Q: What is the starting design, and how does it sit on its target?

The target, a DNA polymerase ligase (LigD)-like protein from Pseudokineococcus, or possibly one domain of it: MRPSFVLHDHRRPTHHLDLRLEEDGVLRSWALPRGLPGRAGDRRLAVAVPDHDLDHLAYEDDDKSVADTGWWEEHSRDERRLVLTLHGRGAPRRYALVRTSRDWLLLLTTQQP

The starting minibinder, 90 residues long: MTEEERERGEDKMTEEQREFLRRFKEEVLELAERVSPEKAEEARRSIEAMKGYSFKYTLLYLRIPGYALFEDEESMREFLRLLEKYVDAQ

Predicted complex (target, then binder):
């Protein structure tokens, strides 16, 4: 099965992106105050936020719109690291989500599909 | 259920929680004011946008504008100290 993802453009409380990954019947979600990494070496903060129901995949309102959507695949996972590829509207992009003491970091991997 | 309905809960806070968050918001705004008038305005708008949020969501969501707002090393270091004081101590 191909789990879905959505990247929301969200304007409240201030402008940021939300990355949401379908897993186990919910959307695991991270707020990205400074967006996605644009090149290898960039490390972007990811703030884990509460899960959303799956009906949120296409959700939009005056403060939130769908910036990208598609499916994602896991390459590896342990307690502190999830390596995944997002298959959205453009070319697939491979990332690592790495847990820190307070939050997470989202990194673009050097090797891309 | 709307995103706002998931985040609301201000009326369920204790007076101690309300005062705790008031101090946290005030220190974030004071830091932004020291950086620039533009950052102070952004901080005020972000704080107003969270009006009515629960204790949990307010603590969580003050991190988002804080991380986005404080772009230079010195102000970010000061913001991280506020997180130690108000978030990590919880």
């Amino acid at each position: 099965m191909r789990p879905s993802f959505v990247l929301h453009d969200h304007r409240r409380p201030t402008h940021h992106l939300d990355l949401r990954l379908e897993e186990d019947g919910v959307l695991r979600s991270w707020a990205l105050p400074r967006g996605l990494p644009g090149r290898a070496g960039d490390r972007r903060l990811a703030v884990a936020v509460p899960d959303h129901d799956l009906d949120h995949l296409a959700y939009e309102d005056d403060d939130k719109s769908v910036a990208d959507t598609g499916w994602w695949e896991e390459h590896s996972r342990d307690e502190r690291r999830l390596v995944l590829t997002l298959h959205g509207r453009g070319a697939p992009r491979r990332y690592a989500l790495v847990r820190t003491s307070r939050d997470w970091l989202l990194l673009l991997t050097t090797q891309q599909p | 259920m709307t995103e706002e309905e998931r985040e609301r809960g201000e009326d369920k806070m204790t007076e101690e929680q309300r005062e705790f968050l008031r101090r946290f918001k005030e220190e974030v705004l004071e830091l932004a004011e020291r950086v620039s008038p533009e950052k102070a305005e952004e901080a005020r708008r972000s704080i107003e946008a969270m009006k009515g949020y629960s204790f949990k969501y307010t603590l969580l969501y003050l991190r988002i504008p804080g991380y986005a707002l404080f772009e230079d090393e010195e102000s970010m270091r000061e913001f991280l100290r506020l997180l130690e004081k108000y978030v990590d101590a919880q």

A: The binder's helix 4 lies across the target's Ala31, Pro33, Leu45, Val47 and Val49, while helix 3 meets the target's Pro13. Helices 1 and 5 add polar contacts. All structures and outcomes here come from a predictive model, not measurement, so real binding may differ.

Q: What does R63K do? In helix 4, the binder's Arg63 forms a salt bridge with the target's Asp103, close to the target's Arg102.

A: The mutant is expected to be a stronger binder and becomes the reference, the design that new substitutions are added to and compared with. Lysine keeps the bridge and packs against the target's Val47, Arg102 and Asp103. Its smaller charged group may ease repulsion from Arg102.

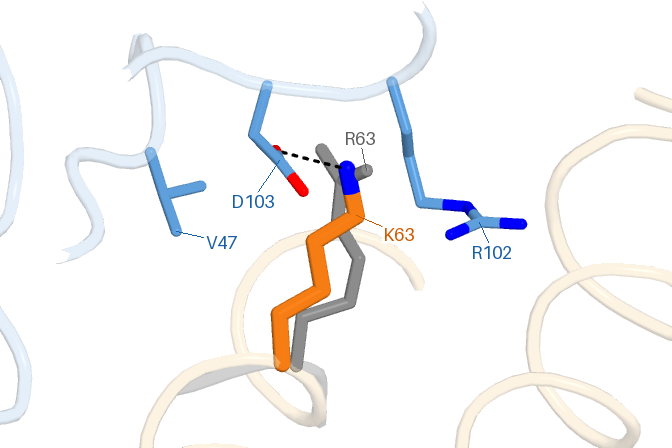
R63K beside the target's Val47, Arg102 and Asp103, with the old side chain gray, the new one orange and target residues blue. Each close-up shows one of several predicted models, with close polar atoms joined by dashes; the discussion ignores those that don't recur across predictions.

Q: What about R6M with L21V? Arg6 in helix 1 hydrogen-bonds to the backbone of the target's Asp51; Leu21 in helix 2 has no consistent target contact.

A: A stronger binder is expected, and both carry forward. Met6 rests on the target's Pro50, while Val21 also makes no lasting contact. Nonpolar packing may pay better than the hydrogen bond, but neither substitution is tested alone.

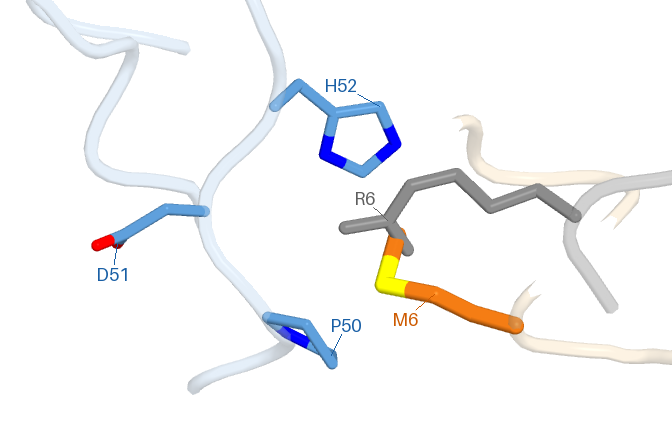
R6M with the target's Pro50, Asp51 and His52.

Q: Leu83 in helix 5 leans on the target's Arg102. How does L83I fare?

A: It is expected to be a weaker binder and is dropped. Isoleucine still reaches Arg102, but the binder's Lys63 stops packing against the target's Arg102 and Asp103. Branching nearer the backbone may disturb that cluster.

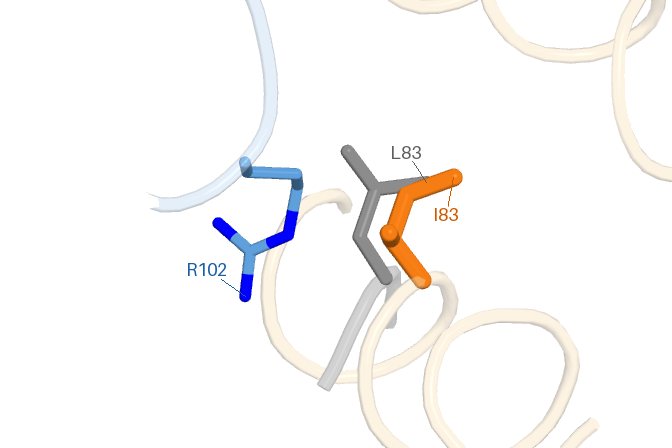
L83I with the target's Arg102.

Q: And P65L, where the proline in helix 4 touches the target's Pro13 and Thr14?

A: This mutant is expected to be a stronger binder and is the new reference. Leucine touches only Thr14, but the binder's Ser46 now hydrogen-bonds to the backbone of Pro13, and its Tyr53 and Tyr61 pack on that ring. The binder's Met6, Tyr61 and Lys63 lose contact with the target's Pro50, Val49 and Arg102, respectively. Proline lacks the amide hydrogen that helices use, so removing it may let this region settle better.

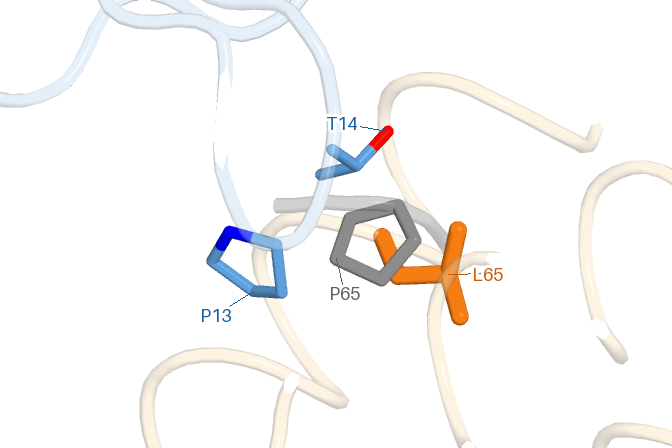
P65L with the target's Pro13 and Thr14.

Q: Tyr61 in helix 4 lies against the target's Pro13 and His16. What follows from Y61I?

A: The expectation is a weaker binder, so tyrosine stays. Isoleucine keeps Pro13 but misses His16, and the binder's Ala49 and Met50 come away from Pro13. Despite new polar contacts elsewhere, the aromatic ring seems to support the fit around this target loop.

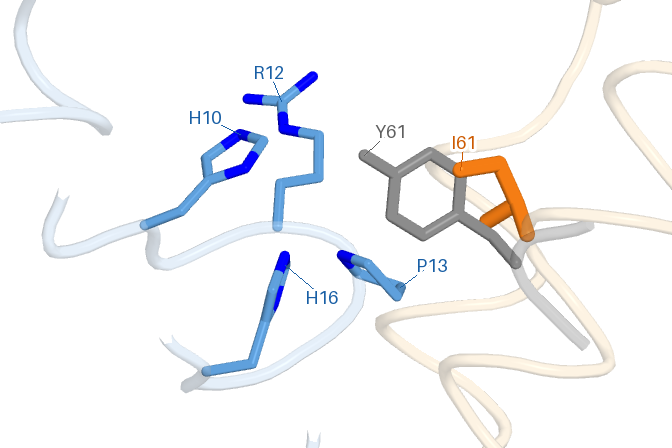
Y61I with the target's His10, Arg12, Pro13 and His16.

Q: What about E84D? This helix 5 glutamate only grazes the target's Arg102.

A: It is expected to be about as strong a binder as the reference, which stands. Aspartate forms a salt bridge with Arg102, perhaps adding little because the binder's Asp88 already pairs with that residue.

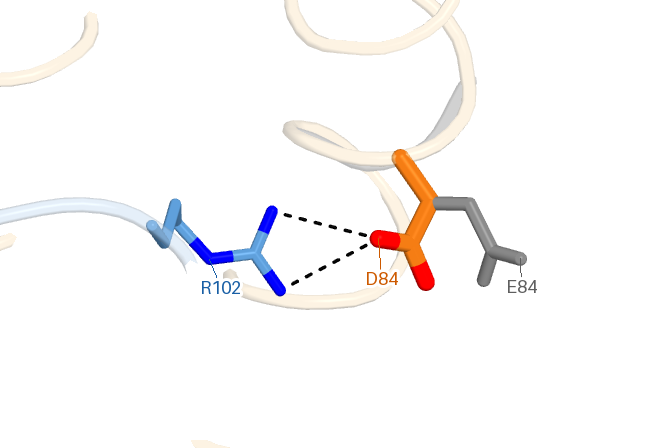
E84D with the target's Arg102.

Q: How do L60I and I64V do together? In helix 4, Leu60 contacts the target's Val49, and Ile64 its His16, Ala31, Pro33 and Val47.

A: Little change in binding is expected, and neither is kept. Ile60 only skims the target's Val47, Val49 and Pro50, while Val64 loses Ala31 but retains the rest. Staying aliphatic probably makes the looser fit tolerable.

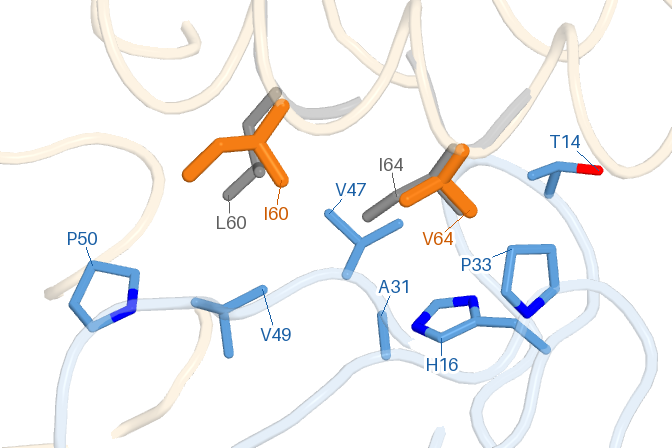
I64V and L60I with the target's His16, Ala31, Pro33, Val47, Val49 and neighbors.

Q: And Y53F with Y67W? The binder's loop residue Tyr53 hydrogen-bonds to the target's Arg12 and touches its Pro13. Tyr67 in helix 4 packs on the target's Pro33, Leu45, Val47 and Asp103, hydrogen-bonding to Asp103 and, through the backbone, Arg34.

A: The pair is expected to make a weaker binder and is discarded. Phe53 just brushes Arg12, and Trp67 loses Val47 and Asp103. The binder's Ala68 also loses its backbone bond to Arg34. Either missing hydroxyl, or tryptophan's bulk, could be responsible.

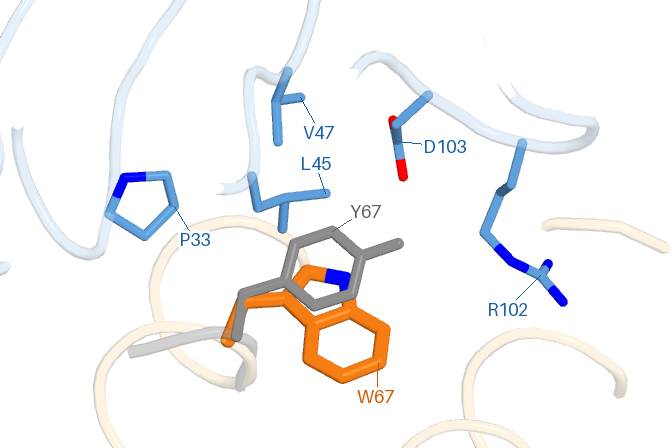
Y67W with the target's Pro33, Leu45, Val47, Arg102 and Asp103.

Q: What of M6F with Y67K? Met6 now touches the target's His52, and Tyr67 has the contacts just described.

A: A much weaker binder is expected, so both are rejected. Phe6 reaches the target's Pro50 as well as His52, while Lys67, like tryptophan, loses Val47 and Asp103. A charge beside nonpolar residues is a plausible cause, though phenylalanine may share the blame.

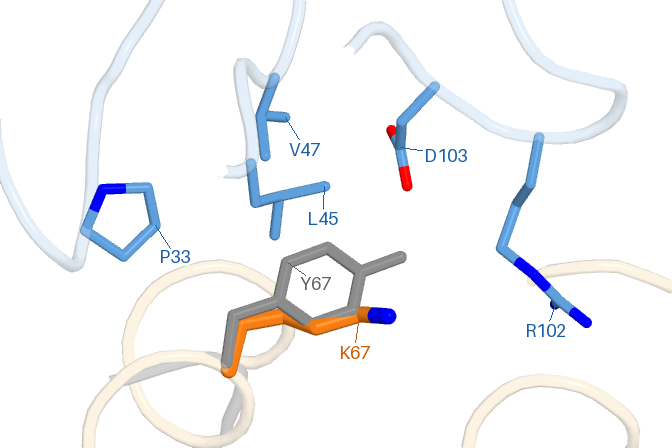
Y67K with the target's Pro33, Leu45, Val47, Arg102 and Asp103.

Q: Glu4 in helix 1 is only just in reach of the target's Arg12. What does E4N do?

A: The mutant is expected to be neither a stronger nor a weaker binder, and Glu4 stays. Asparagine hydrogen-bonds to Arg12, but water probably competes for such a peripheral bond.

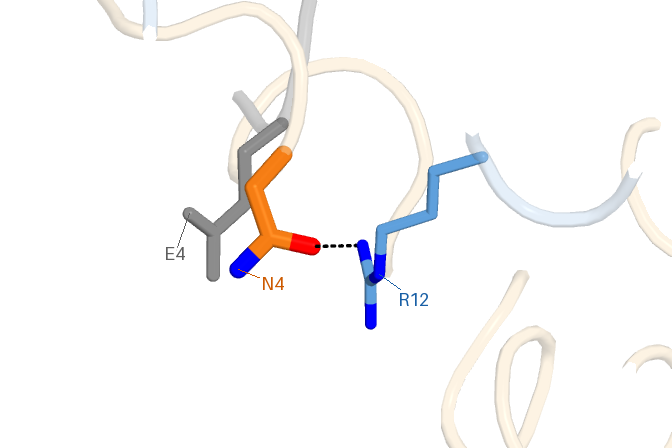
E4N with the target's Arg12.

Q: What about E3M with I64R? Glu3 in helix 1 touches the target's His10, hydrogen-bonds to its His52, and both packs and forms a salt bridge with its Lys64. The binder's Ile64 covers the target's His16, Ala31, Pro33 and Val47.

A: This is expected to be a far weaker binder and is abandoned. The model cannot place it reliably, so there are no contacts to interpret. Arginine's charge on a largely nonpolar patch is a likely problem, but its effect cannot be separated from methionine's.

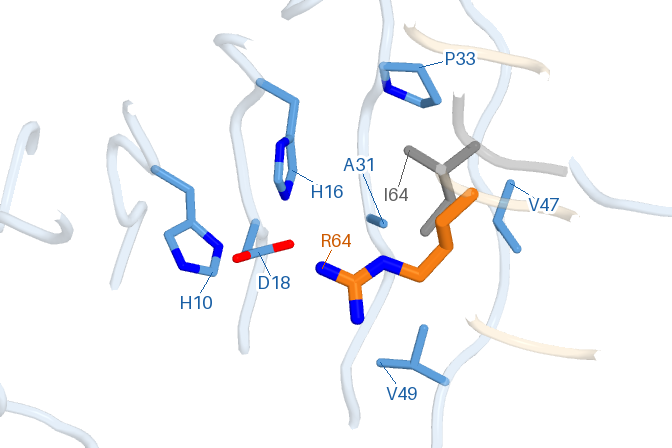
I64R with the target's His16, Ala31, Pro33, Val47 and neighbors.

Q: And E4M with A68Y? Glu4 grazes the target's Arg12; the binder's Ala68 touches the target's Pro33 and makes a backbone hydrogen bond to its Arg34.

A: Expected binding is about level, leaving the reference in place. Met4 packs on Arg12, and Tyr68 keeps Pro33 without the backbone bond. The effects may be small or may cancel.

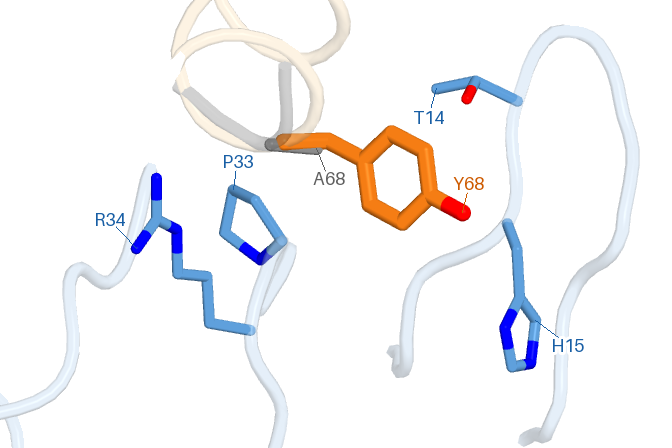
A68Y with the target's Thr14, His15, Pro33 and Arg34.

Q: What happens with E3S, given Glu3's contacts with the target's His10, His52 and Lys64?

A: A comparable binder is expected, and serine is not adopted. It makes just a hydrogen bond to Lys64, so glutamate's wider network appears dispensable. That points toward I64R in the earlier pair, although serine is no test of methionine.

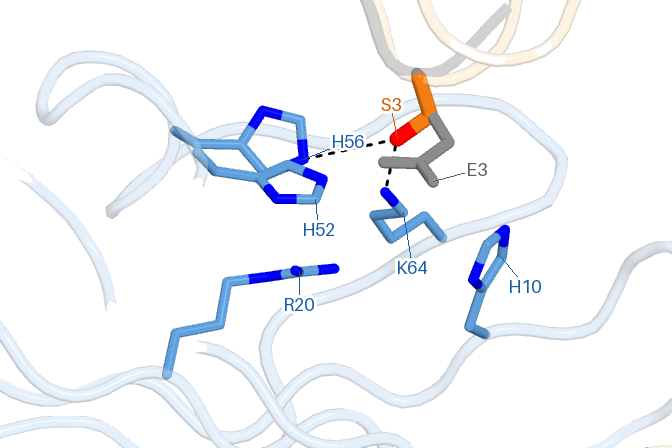
E3S with the target's His10, Arg20, His52, His56 and Lys64.

Q: The binder's loop residue Glu71 rests on the target's Arg34. How does E71R fare?

A: It is expected to be a similarly strong binder and is not retained. Arginine still packs on Arg34 despite the like charge. The binder's Ala68 loses its bond to Arg34, while its Met1 gains a backbone bond to the target's Asp53. Solvent may screen the repulsion.

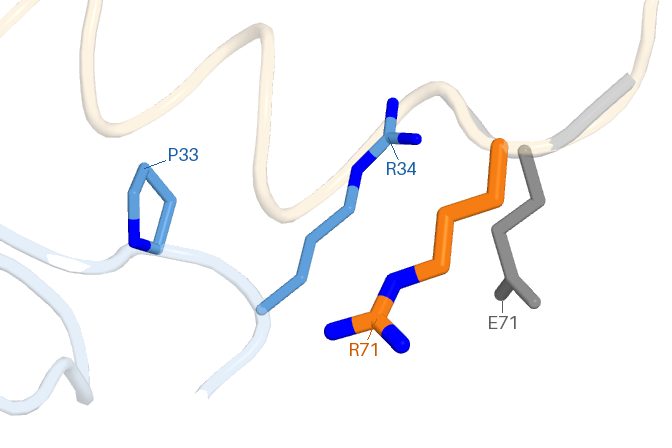
E71R with the target's Pro33 and Arg34.

Q: And M1Y, at the binder's N-terminus, where methionine has no persistent target contact?

A: No real shift in binding is expected, so Met1 remains. Tyr1 makes a backbone hydrogen bond to the target's Asp53, which probably counts for little at a mobile chain end.

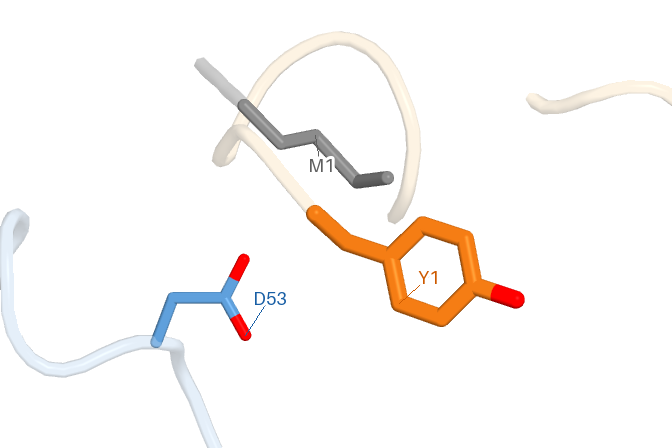
M1Y with the target's Asp53.

Q: What about M50W with L60Y? Met50 in helix 3 touches the target's Pro13, and Leu60 its Val49.

A: Together they are expected to give a much weaker binder, and neither stays. Trp50 keeps Pro13, and Tyr60 reaches the target's Val49 and Pro50. Some contacts appear elsewhere, but the binder's Ala49 and Tyr53 lose Pro13, and its Tyr61 loses the target's His16. Either large ring could be crowding the interface.

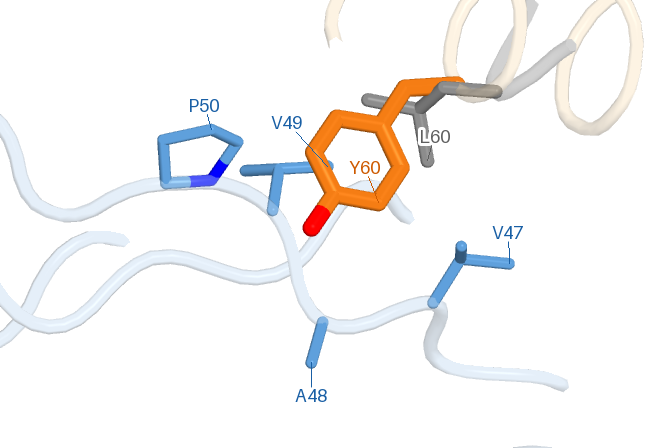
L60Y with the target's Val47, Ala48, Val49 and Pro50.

Q: What does E71P do to the binder's contact with the target's Arg34?

A: The mutant is expected to be much the same as a binder, and the reference holds. Proline scarcely reaches Arg34, and the binder's Ala68 again loses its backbone bond. Neither contact seems essential.

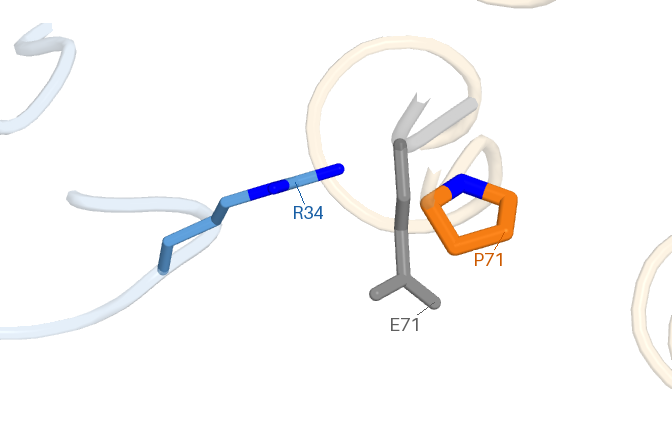
E71P with the target's Arg34.

Q: And L60N, replacing the leucine that sits on the target's Val49?

A: A far weaker binder is expected, so leucine stays. Asparagine loses Val49 and only brushes the target's Pro50. Isoleucine's contacts are also light, so the likelier cost is a polar amide where an aliphatic side chain fits.

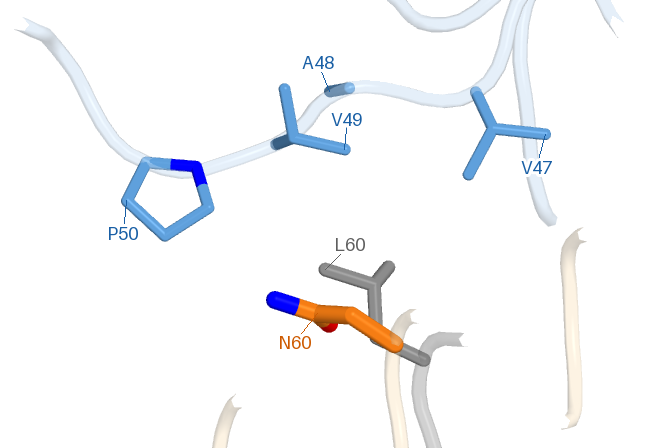
L60N with the target's Val47, Ala48, Val49 and Pro50.

Q: Which design comes out best overall?

A: The one carrying R6M, L21V, R63K and P65L. It is expected to be a much stronger binder than the start, with a confidently modelled interface.

Its sequence: MTEEEMERGEDKMTEEQREFVRRFKEEVLELAERVSPEKAEEARRSIEAMKGYSFKYTLLYLKILGYALFEDEESMREFLRLLEKYVDAQ

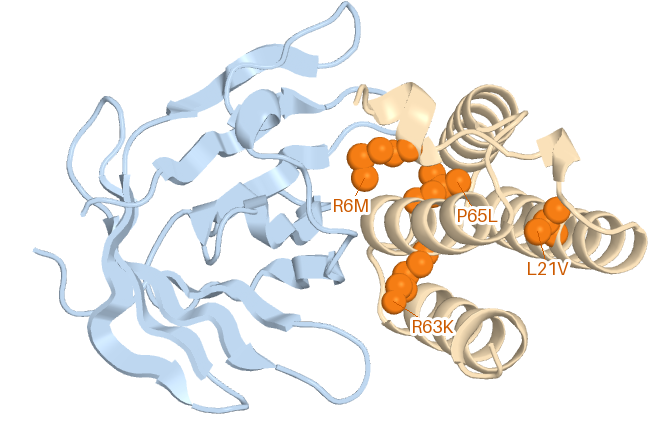
The final complex, with the target pale blue, the binder pale orange and side chains that differ from the start as orange spheres.

Q: What does this target want from a binder?

A: The predictions favor an interface carried by helix 4: aliphatic residues at binder positions 60 and 64 against the target's nonpolar patch, Tyr61 against its Pro13 and His16, and leucine rather than proline at 65. Near the target's Arg102 and Asp103, they favor the binder's Lys63 and Leu83. Tyrosine looks preferable at binder positions 53 and 67, though it is replaced only in paired substitutions.

They disfavor a polar residue at binder position 60 and, less certainly, charge at 64 or 67 and bulky rings at 50 or 60. Binder positions 1, 3, 4, 71 and 84 tolerate some change, but extra polar contacts at these edges bring no predicted gain.